The target was the DNA-binding transcriptional MerR regulator from Actinomycetes.

Target sequence: MARPSASFTIGQVAQRTGLSVHTLRFYEKEGLFATEVRRIRGNRVYGEKDLDWLHLCTRLRASGMPLTAIREYAALVKEGPTTLPARLALLHTHQQRIVSQIEELSSCSALIARKVALYEEQLAVGGDDPLLPSESRPGTTPASPPS

Starting binder sequence: PPPFAGFSPEEQRRHLRAMRRAKRNGDDDEFLALFLQAMSGDDDDDGEFEAVYDYIKEFMRAQAQ

Here is the predicted structure of the unmutated complex.
């Protein structure tokens, strides 16, 4: 049995998306919605597709897509299906950037894992600070890891 | 509550100039962050939002030439 389409106020959308009401109004004024925001008796009315769109925007922003690119993407969607190749190109550019970010984070993770292993080994062997041996400890000195 | 609550007149002008620079540079993320700092609370009054948005856009337009 098909369910009727839900509709939401701006306050309900803010609650569901984690975006502030001011951010939602800003998004509308700056062309970040892919479809015109409907109004009934002067009040904004949102549908499920608007929530799906805003969740997508939130993920794109969290992964580093600038708002200018999201505005361009929204404009392409609004124009209709003739823009599919341009939408694909835009998203491929962002995908390549995400892949580069994953590679960079993986490299950082490997470096940190080596440092963690070093300190775990030092704690297992003696408990002394690797950079300040206990036999000559007049005061606390900041630790430097071995090379 | 009025926009730029707690800003001195000098702080307000610096903030507006920063917003213009962000828009001129195409940095919409910085523009949004600065705009939200100028808004007071999470107000449901669309009229106050529209007035503040229009004020800021007019300020940026006047300072361009």
């Amino acid at each position: 049995m098909a369910r009727p389409s839900a509709s939401f106020t701006i306050g309900q959308v803010a609650q569901r998306t984690g975006l502030s009401v001011h951010t939602l109004r800003f998004y509308e004024k700056e062309g970040l919605f892919a479809t015109e925001v409907r109004r009934i008796r002067g009040n904004r009315v949102y549908g499920e597709k608007d929530l799906d769109w805003l969740h997508l925007c939130t993920r794109l922003r969290a992964s580093g897509m600038p708002l200018t690119a999201i505005r361009e993407y929204a404009a392409l969607v609004k124009e209709g299906p003739t823009t599919l190749p341009a939408r694909l190109a835009l998203l491929h550019t962002h995908q390549q950037r995400i892949v580069s970010q994953i590679e960079e984070l993986s490299s950082c993770s490997a470096l940190i894992a080596r440092k963690v292993a070093l300190y775990e080994e030092q704690l297992a062997v003696g408990g002394d600070d690797p950079l300040l041996p206990s036999e000559s400890r007049p005061g606390t000195t900041p630790a430097s890891p071995p090379s | 509550p009025p926009p730029f609550a707690g800003f001195s007149p000098e702080e307000q002008r610096r903030h507006l100039r920063a917003m213009r620079r962000a828009k001129r540079n195409g940095d919409d993320d910085e523009f949004l962050a600065l705009f939200l700092q100028a808004m007071s609370g999470d107000d449901d009054d669309d009229g106050e939002f529209e007035a503040v948005y229009d004020y800021i856009k007019e300020f940026m337009r006047a300072q361009a030439q």

All structures and effects on binding described here came from prediction rather than measurement, and are at best reasonable estimates.

## Trial 1

Asp29Leu+Phe49Gln altered two helices of the binder. Asp29 had formed a salt bridge with target Arg61 and met target Leu67 through packing and a backbone hydrogen bond; Phe49 had rested against target Arg25, Phe26 and Lys29. The starting design, the first reference, remained by far the better predicted binder. The variant could not be placed reliably, perhaps because it lost both a charge pair and an aromatic surface.

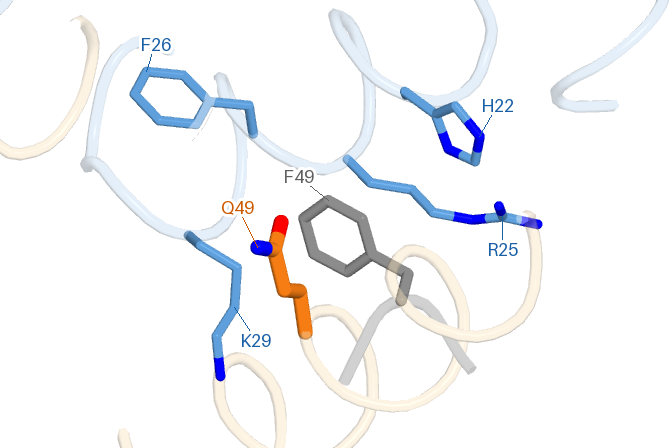
Phe49Gln overlaid on the earlier pose near target His22, Arg25, Phe26 and Lys29, with the old side chain gray, the new one orange and target residues blue. Each close-up shows one of several predicted models, with close polar atoms joined by dashes; the text goes by what most predictions agree on, which may be fewer bonds.

## Trial 2

In Asp29Ser+Asp42Gln+Asp46Gln, Asp29 had engaged target Arg61 and Leu67, Asp42 had grazed target Ser20, Val21 and His22, and Asp46 had paired with target Arg25 and Arg44. Predicted binding weakened sharply. No dependable pose emerged; neutralizing acids that faced arginines was a plausible cause.

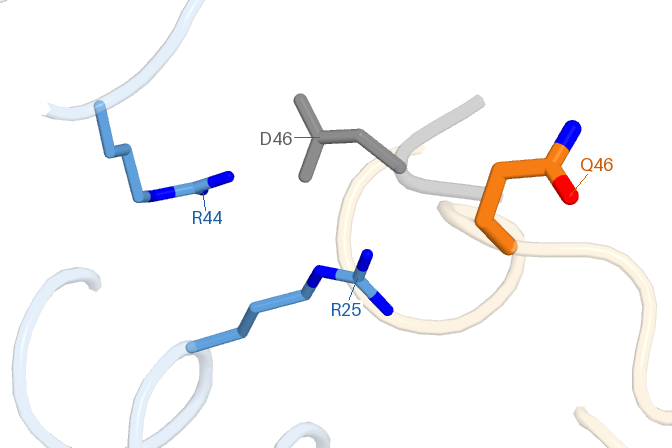
Asp46Gln overlaid on the earlier pose, with target Arg25 and Arg44.

## Trial 3

Leu36Ile changed a residue in the binder's second helix that lay against target His22. Recognition of the target was predicted to deteriorate. Ile36 still reached His22, but the salt bridge from binder Lys57 to target Glu30 disappeared. Branching nearer the backbone may have subtly altered how the helices sat.

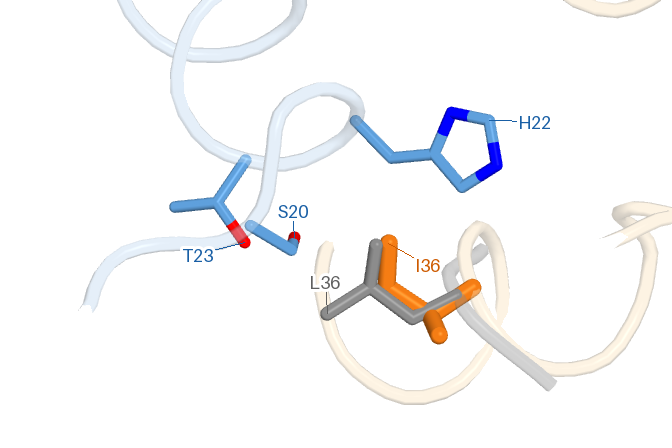
Leu36Ile beside target Ser20, His22 and Thr23.

## Trial 4

Asp45Glu lengthened a binder loop residue that only brushed target Arg25. After this change, the predicted affinity was much lower. The binding mode became uncertain, which so marginal a contact did not explain.

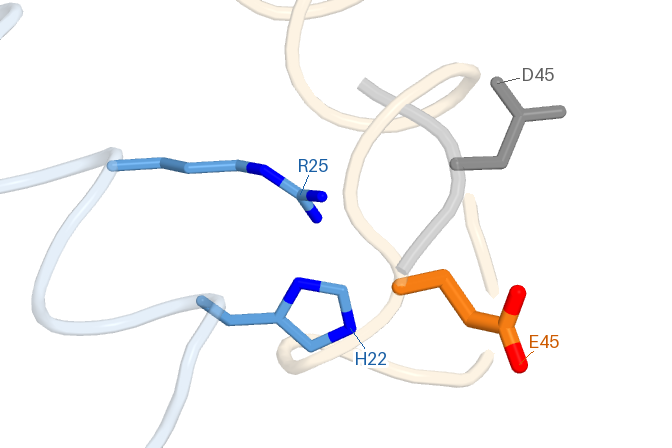
Asp45Glu overlaid on the earlier pose, with target His22 and Arg25.

## Trial 5

Lys23Asn+Asp29Ile replaced binder Lys23, which paired with target Glu30 but lay near the like-charged target Arg71, and Asp29, the partner of target Arg61 and Leu67. Modelled binding was weaker than for the reference. Asn23 made no lasting contact and Ile29 scarcely reached Arg61. Binder Asp28 also lost target Thr68 and Arg71, and binder Leu32 lost Leu67. This end of the interface appeared to loosen, although binder Tyr53 gained packing on target Phe26.

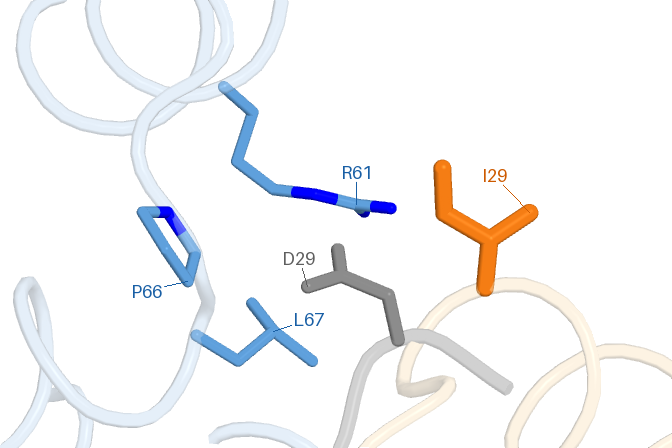
Asp29Ile with target Arg61, Pro66 and Leu67.

## Trial 6

Phe31Lys+Phe49Leu+Glu50Ser changed binder Phe31, which touched target Phe26; Phe49, which covered target Arg25, Phe26 and Lys29; and Glu50, which paired with Lys29. The reference was expected to be much the better binder. The variant found no convincing position, possibly because aromatic packing around Phe26 and a salt bridge were removed together.

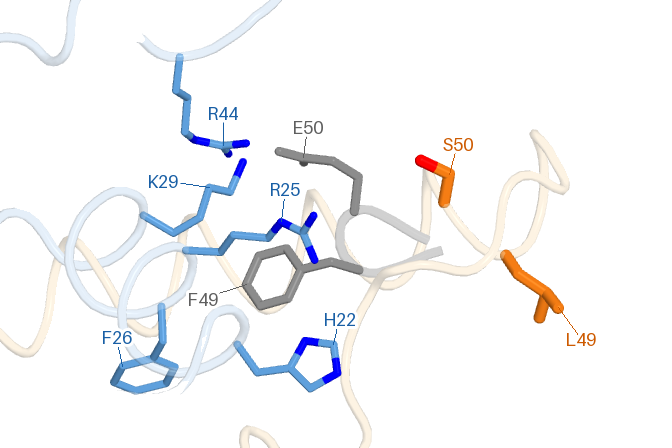
Phe49Leu+Glu50Ser overlaid on the earlier pose, with target Arg25, Phe26, Lys29 and Arg44.

## Trial 7

Asp44Glu extended a binder loop residue that had a backbone hydrogen bond with target Arg25. Predicted binding improved, and the variant became the reference. Glu44 had no persistent target contact, however, and binder Gly41 lost its hydrogen bond to target His22, so the contacts did not account for the gain.

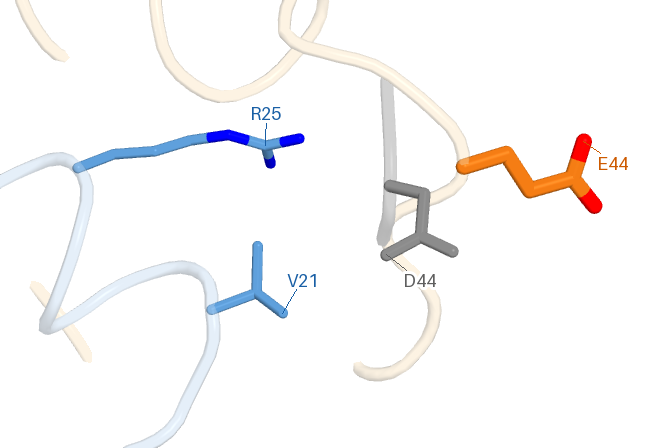
Asp44Glu with target Val21 and Arg25.

## Trial 8

In Ser40Ala+Asp46Tyr, binder Ser40 had lightly touched target His22, while Asp46 had packed against target Arg25 and formed salt bridges with it and target Arg44. Predicted recognition deteriorated severely. No reliable pose was obtained. As in trial 2, losing the acid at position 46 was a likely contributor, though neither trial isolated it.

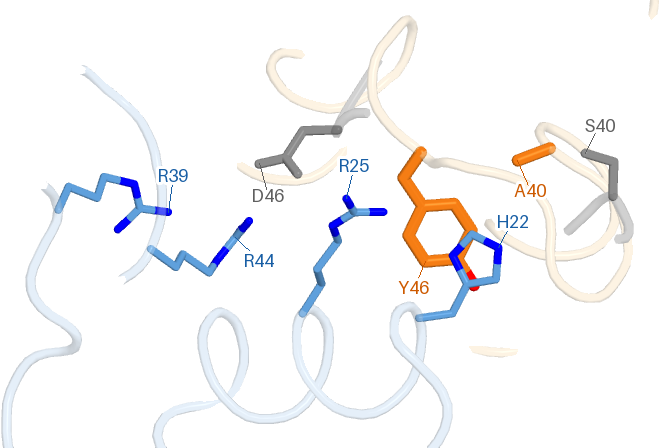
Ser40Ala+Asp46Tyr overlaid on the earlier pose, with target His22, Arg25, Arg39 and Arg44.

## Trial 9

Asp29Leu+Leu32Lys+Ser40Met lay along the binder's second helix, where Asp29 had engaged target Arg61 and Leu67, Leu32 had touched target Phe26 and Leu67, and Ser40 had skimmed target His22. The computed affinity was lower.

The binder shifted, placing Leu29 against target Phe26, Glu30, Leu67, Thr68 and Arg71. Lys32 kept Phe26 and paired with target Glu30, Met40 packed on His22, and the binder's own Glu30 took over Arg61. Binder Lys23 lost its salt bridge. The extra packing may not have compensated for putting a nonpolar leucine among charged residues.

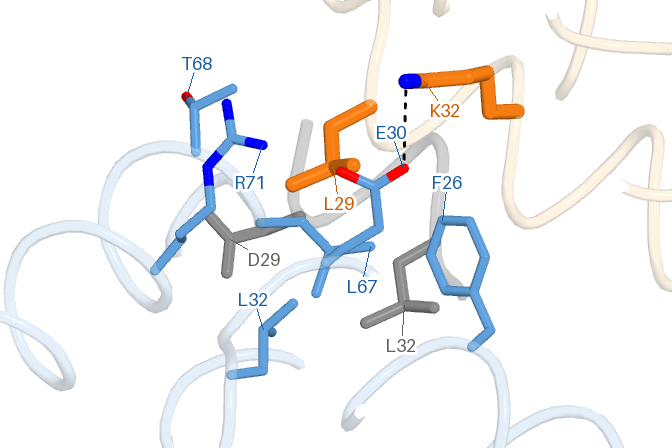
Asp29Leu+Leu32Lys with the old binder overlaid on the new pose, beside target Phe26, Glu30, Leu67 and Arg71.

## Trial 10

Asp28Lys+Phe35Ser+Glu50Lys changed binder Asp28, which touched target Leu67 and Thr68 and paired with target Arg71; Phe35, which contacted target Phe26; and Glu50, the partner of target Lys29. Predicted binding was far weaker than for the reference. The placement was unresolved. The new lysines would have faced positive charges, and serine offered Phe26 little surface, so any of these could have contributed.

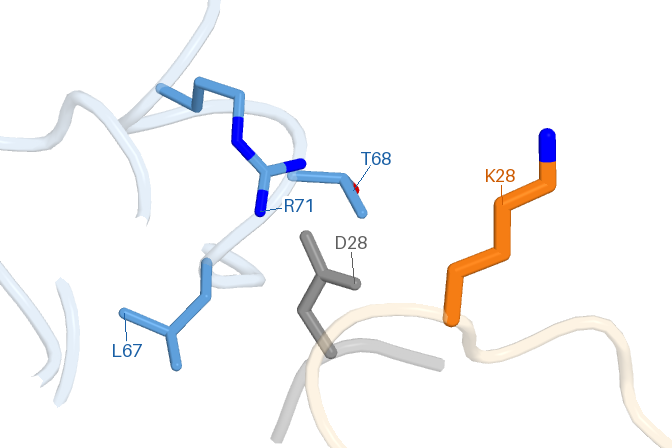
Asp28Lys overlaid on the earlier pose, with target Leu67, Thr68 and Arg71.

## Trial 11

In Asp43Ser+Ile56Val, binder Asp43 had lain against target His22 and paired with target Arg25, whereas Ile56, in the third helix, had no regular target contact. The variant was predicted to outperform the reference and replaced it. Ser43 only grazed target Val21, His22 and Arg25, and Val56 stayed off the interface. A neutral residue may have eased charge crowding in the very acidic loop, but the two changes were not separated here.

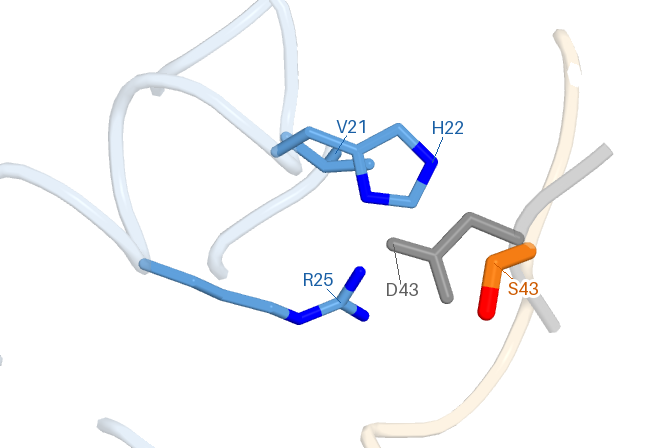
Asp43Ser with target Val21, His22 and Arg25.

## Trial 12

Ser40Met was tested alone, on a reference in which binder Ser40 had a backbone hydrogen bond with target His22. Modelled binding weakened greatly. No trustworthy pose remained. Since Met40 had reached His22 in the shifted pose of trial 9, its bulk may have been poorly accommodated without other changes to the helix.

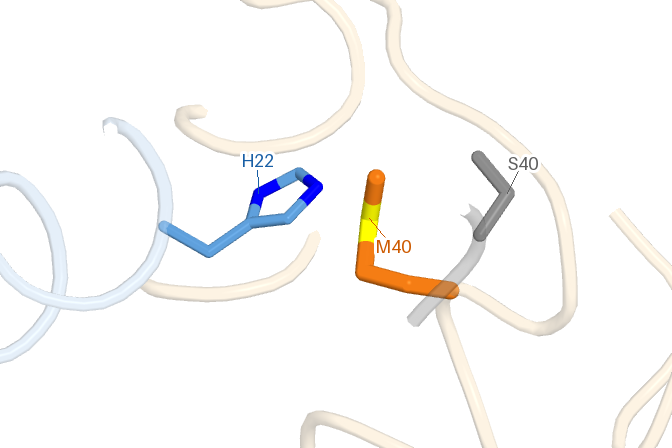
Ser40Met overlaid on the earlier pose, with target His22.

## Trial 13

Leu32Lys+Lys57Asp+Phe59Tyr replaced binder Leu32, which touched target Phe26 and Leu67; Lys57, which paired with target Glu30; and Phe59, which made no consistent target contact. Recognition was predicted to deteriorate markedly. The complex was poorly defined. Asp57 may have repelled Glu30, although its effect could not be distinguished from the others.

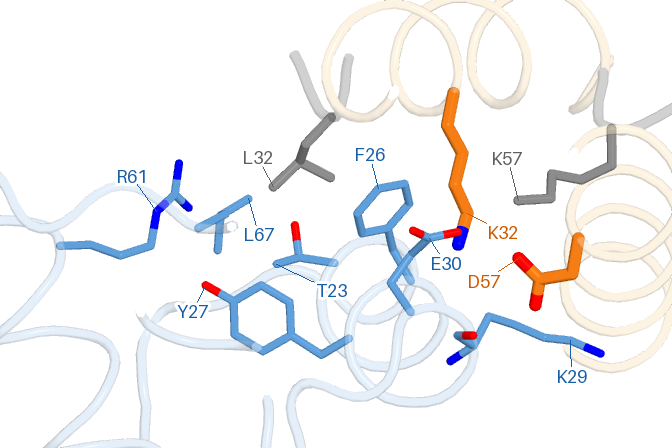
Leu32Lys+Lys57Asp overlaid on the earlier pose, with target Phe26, Lys29, Glu30 and Leu67.

## Trial 14

Asp29Leu+Ala33Leu changed the binder aspartate that engaged target Arg61 and Leu67, together with an alanine that had no stable target contact. The expected affinity was lower. The pose shifted, with Leu29 settling as in trial 9 and Leu33 packing on target Thr23 and Phe26. Binder Asp27 reached target Pro66 and binder Glu30 paired with Arg61, while binder Lys23 lost target Glu30. Added nonpolar contact again seemed insufficient to replace the acid at position 29.

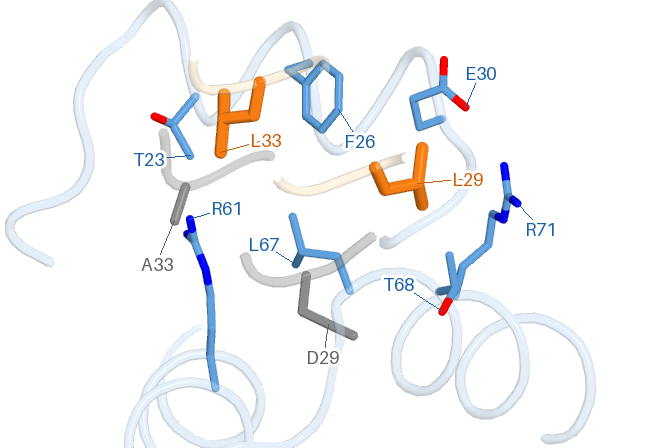
Asp29Leu+Ala33Leu with the old binder overlaid on the new pose, beside target Thr23, Phe26, Glu30, Arg61, Leu67 and Arg71.

## Trial 15

Leu32Lys+Ala33Leu+Ser40Met combined changes at binder Leu32, which touched target Phe26 and Leu67; Ala33, which lacked a lasting contact; and Ser40, hydrogen-bonded to target His22. Predicted binding was stronger than for the reference, and all three changes were carried forward.

In a shifted pose, Lys32 packed on Phe26 and paired with target Glu30, which binder Lys23 had released. Leu33 met Phe26 and Leu67, and Met40 rested on His22. Binder Glu30 paired with target Arg61, and binder Asp29 with target Arg71, despite lying near target Glu30. Each change had appeared in a variant predicted to be weaker, so the benefit probably depended on the combination, with Leu33 taking over the Leu67 contact and Asp29 retaining its charge.

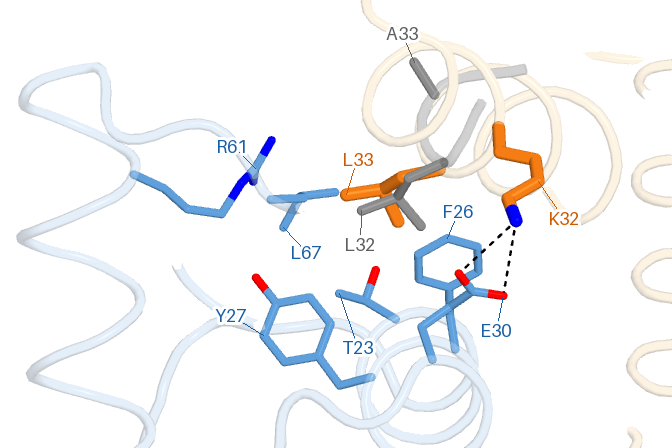
Leu32Lys+Ala33Leu with target Thr23, Phe26, Glu30, Arg61 and Leu67.

## Trial 16

Ser43Asp restored the original binder residue where serine now had a backbone hydrogen bond with target His22. The reference remained much the better predicted binder. Asp43 held no target contact, binder Leu36 lost target Phe26, and binder Asp46 no longer packed on target Arg25. This isolated a preference for serine in this design, and suggested that it had contributed in trial 11.

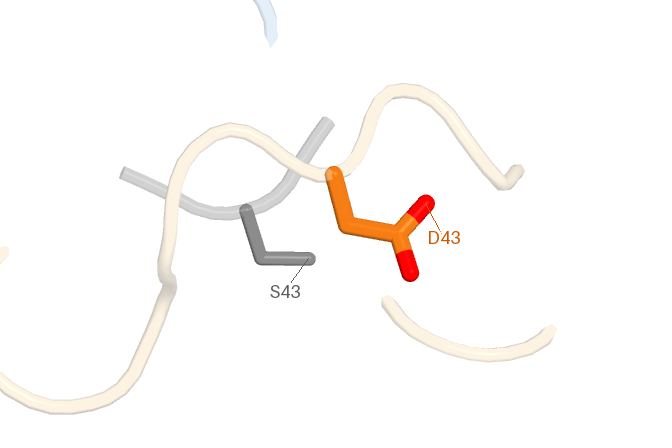
Ser43Asp, with no target residue near enough to be drawn.

## Trial 17

Lys32Arg changed the binder residue that lay on target Phe26 and paired with target Glu30. Predicted binding held roughly steady, and the reference was retained. Arg32 preserved both interactions but approached the positive target Arg71, while binder Leu36 lost Phe26. Either long, basic side chain appeared able to fill this role.

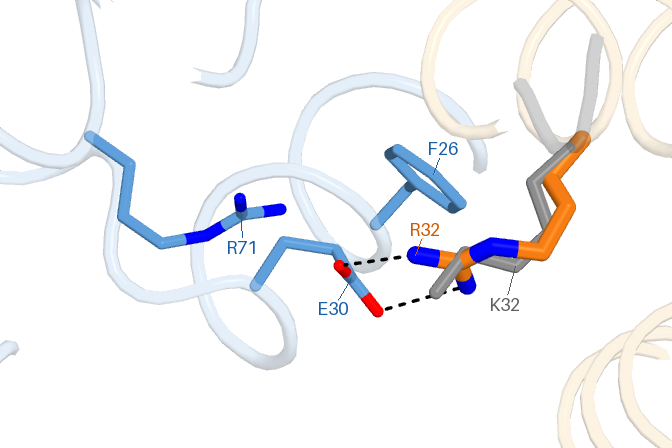
Lys32Arg with target Phe26, Glu30 and Arg71.

## Trial 18

Phe49Met replaced the binder ring that lay against target His22, Arg25, Phe26 and Lys29. Recognition was predicted to deteriorate, and the change was not kept. Met49 touched the same residues, but binder Leu36 lost Phe26. A rigid, flat ring probably fitted this surface better than a flexible chain.

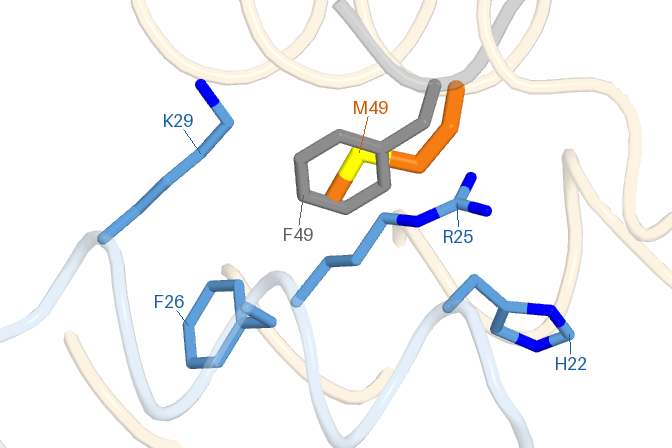
Phe49Met with target His22, Arg25, Phe26 and Lys29.

## Final design and preferences of the target

The best design came from trial 15 and carried Leu32Lys+Ala33Leu+Ser40Met+Asp43Ser+Asp44Glu+Ile56Val. Its interface was modelled with confidence, and it was predicted to bind far better than the starting design.

Final binder sequence: PPPFAGFSPEEQRRHLRAMRRAKRNGDDDEFKLLFLQAMMGDSEDDGEFEAVYDYVKEFMRAQAQ

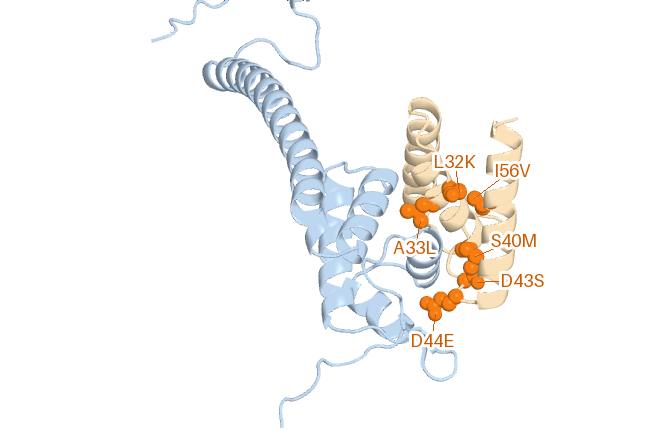
The final complex, with the target pale blue, the binder pale orange and side chains that differ from the start as orange spheres.

The predictions favored a nonpolar center covering target His22, Phe26 and Leu67, supplied by binder Leu33, Leu36, Met40, Phe49 and Tyr53. Leucine was preferred to isoleucine at position 36, and phenylalanine to methionine at 49. Met40 was favored only in combination with Lys32 and Leu33.

Around this center, they favored complementary charges: binder Asp29 facing target Arg71, binder Glu30 facing Arg61, Asp46 facing Arg25, Glu50 facing Lys29, and lysine or arginine at binder position 32 facing target Glu30. Binder Gln37 and Tyr53 added hydrogen bonds to target Thr23 and Glu30, respectively. In the binder loop, they favored a small, neutral serine at 43 and glutamate at 44, which in the final model touched target Val21 and had a backbone hydrogen bond with Arg25.

Changes to avoid, according to the predictions, included aspartate at binder position 43, glutamate at 45 and methionine at 40 on its own. Every variant that gave up the acid at 29, 46 or 50 was also predicted to bind more weakly, even where packing increased, although those changes were always made alongside others.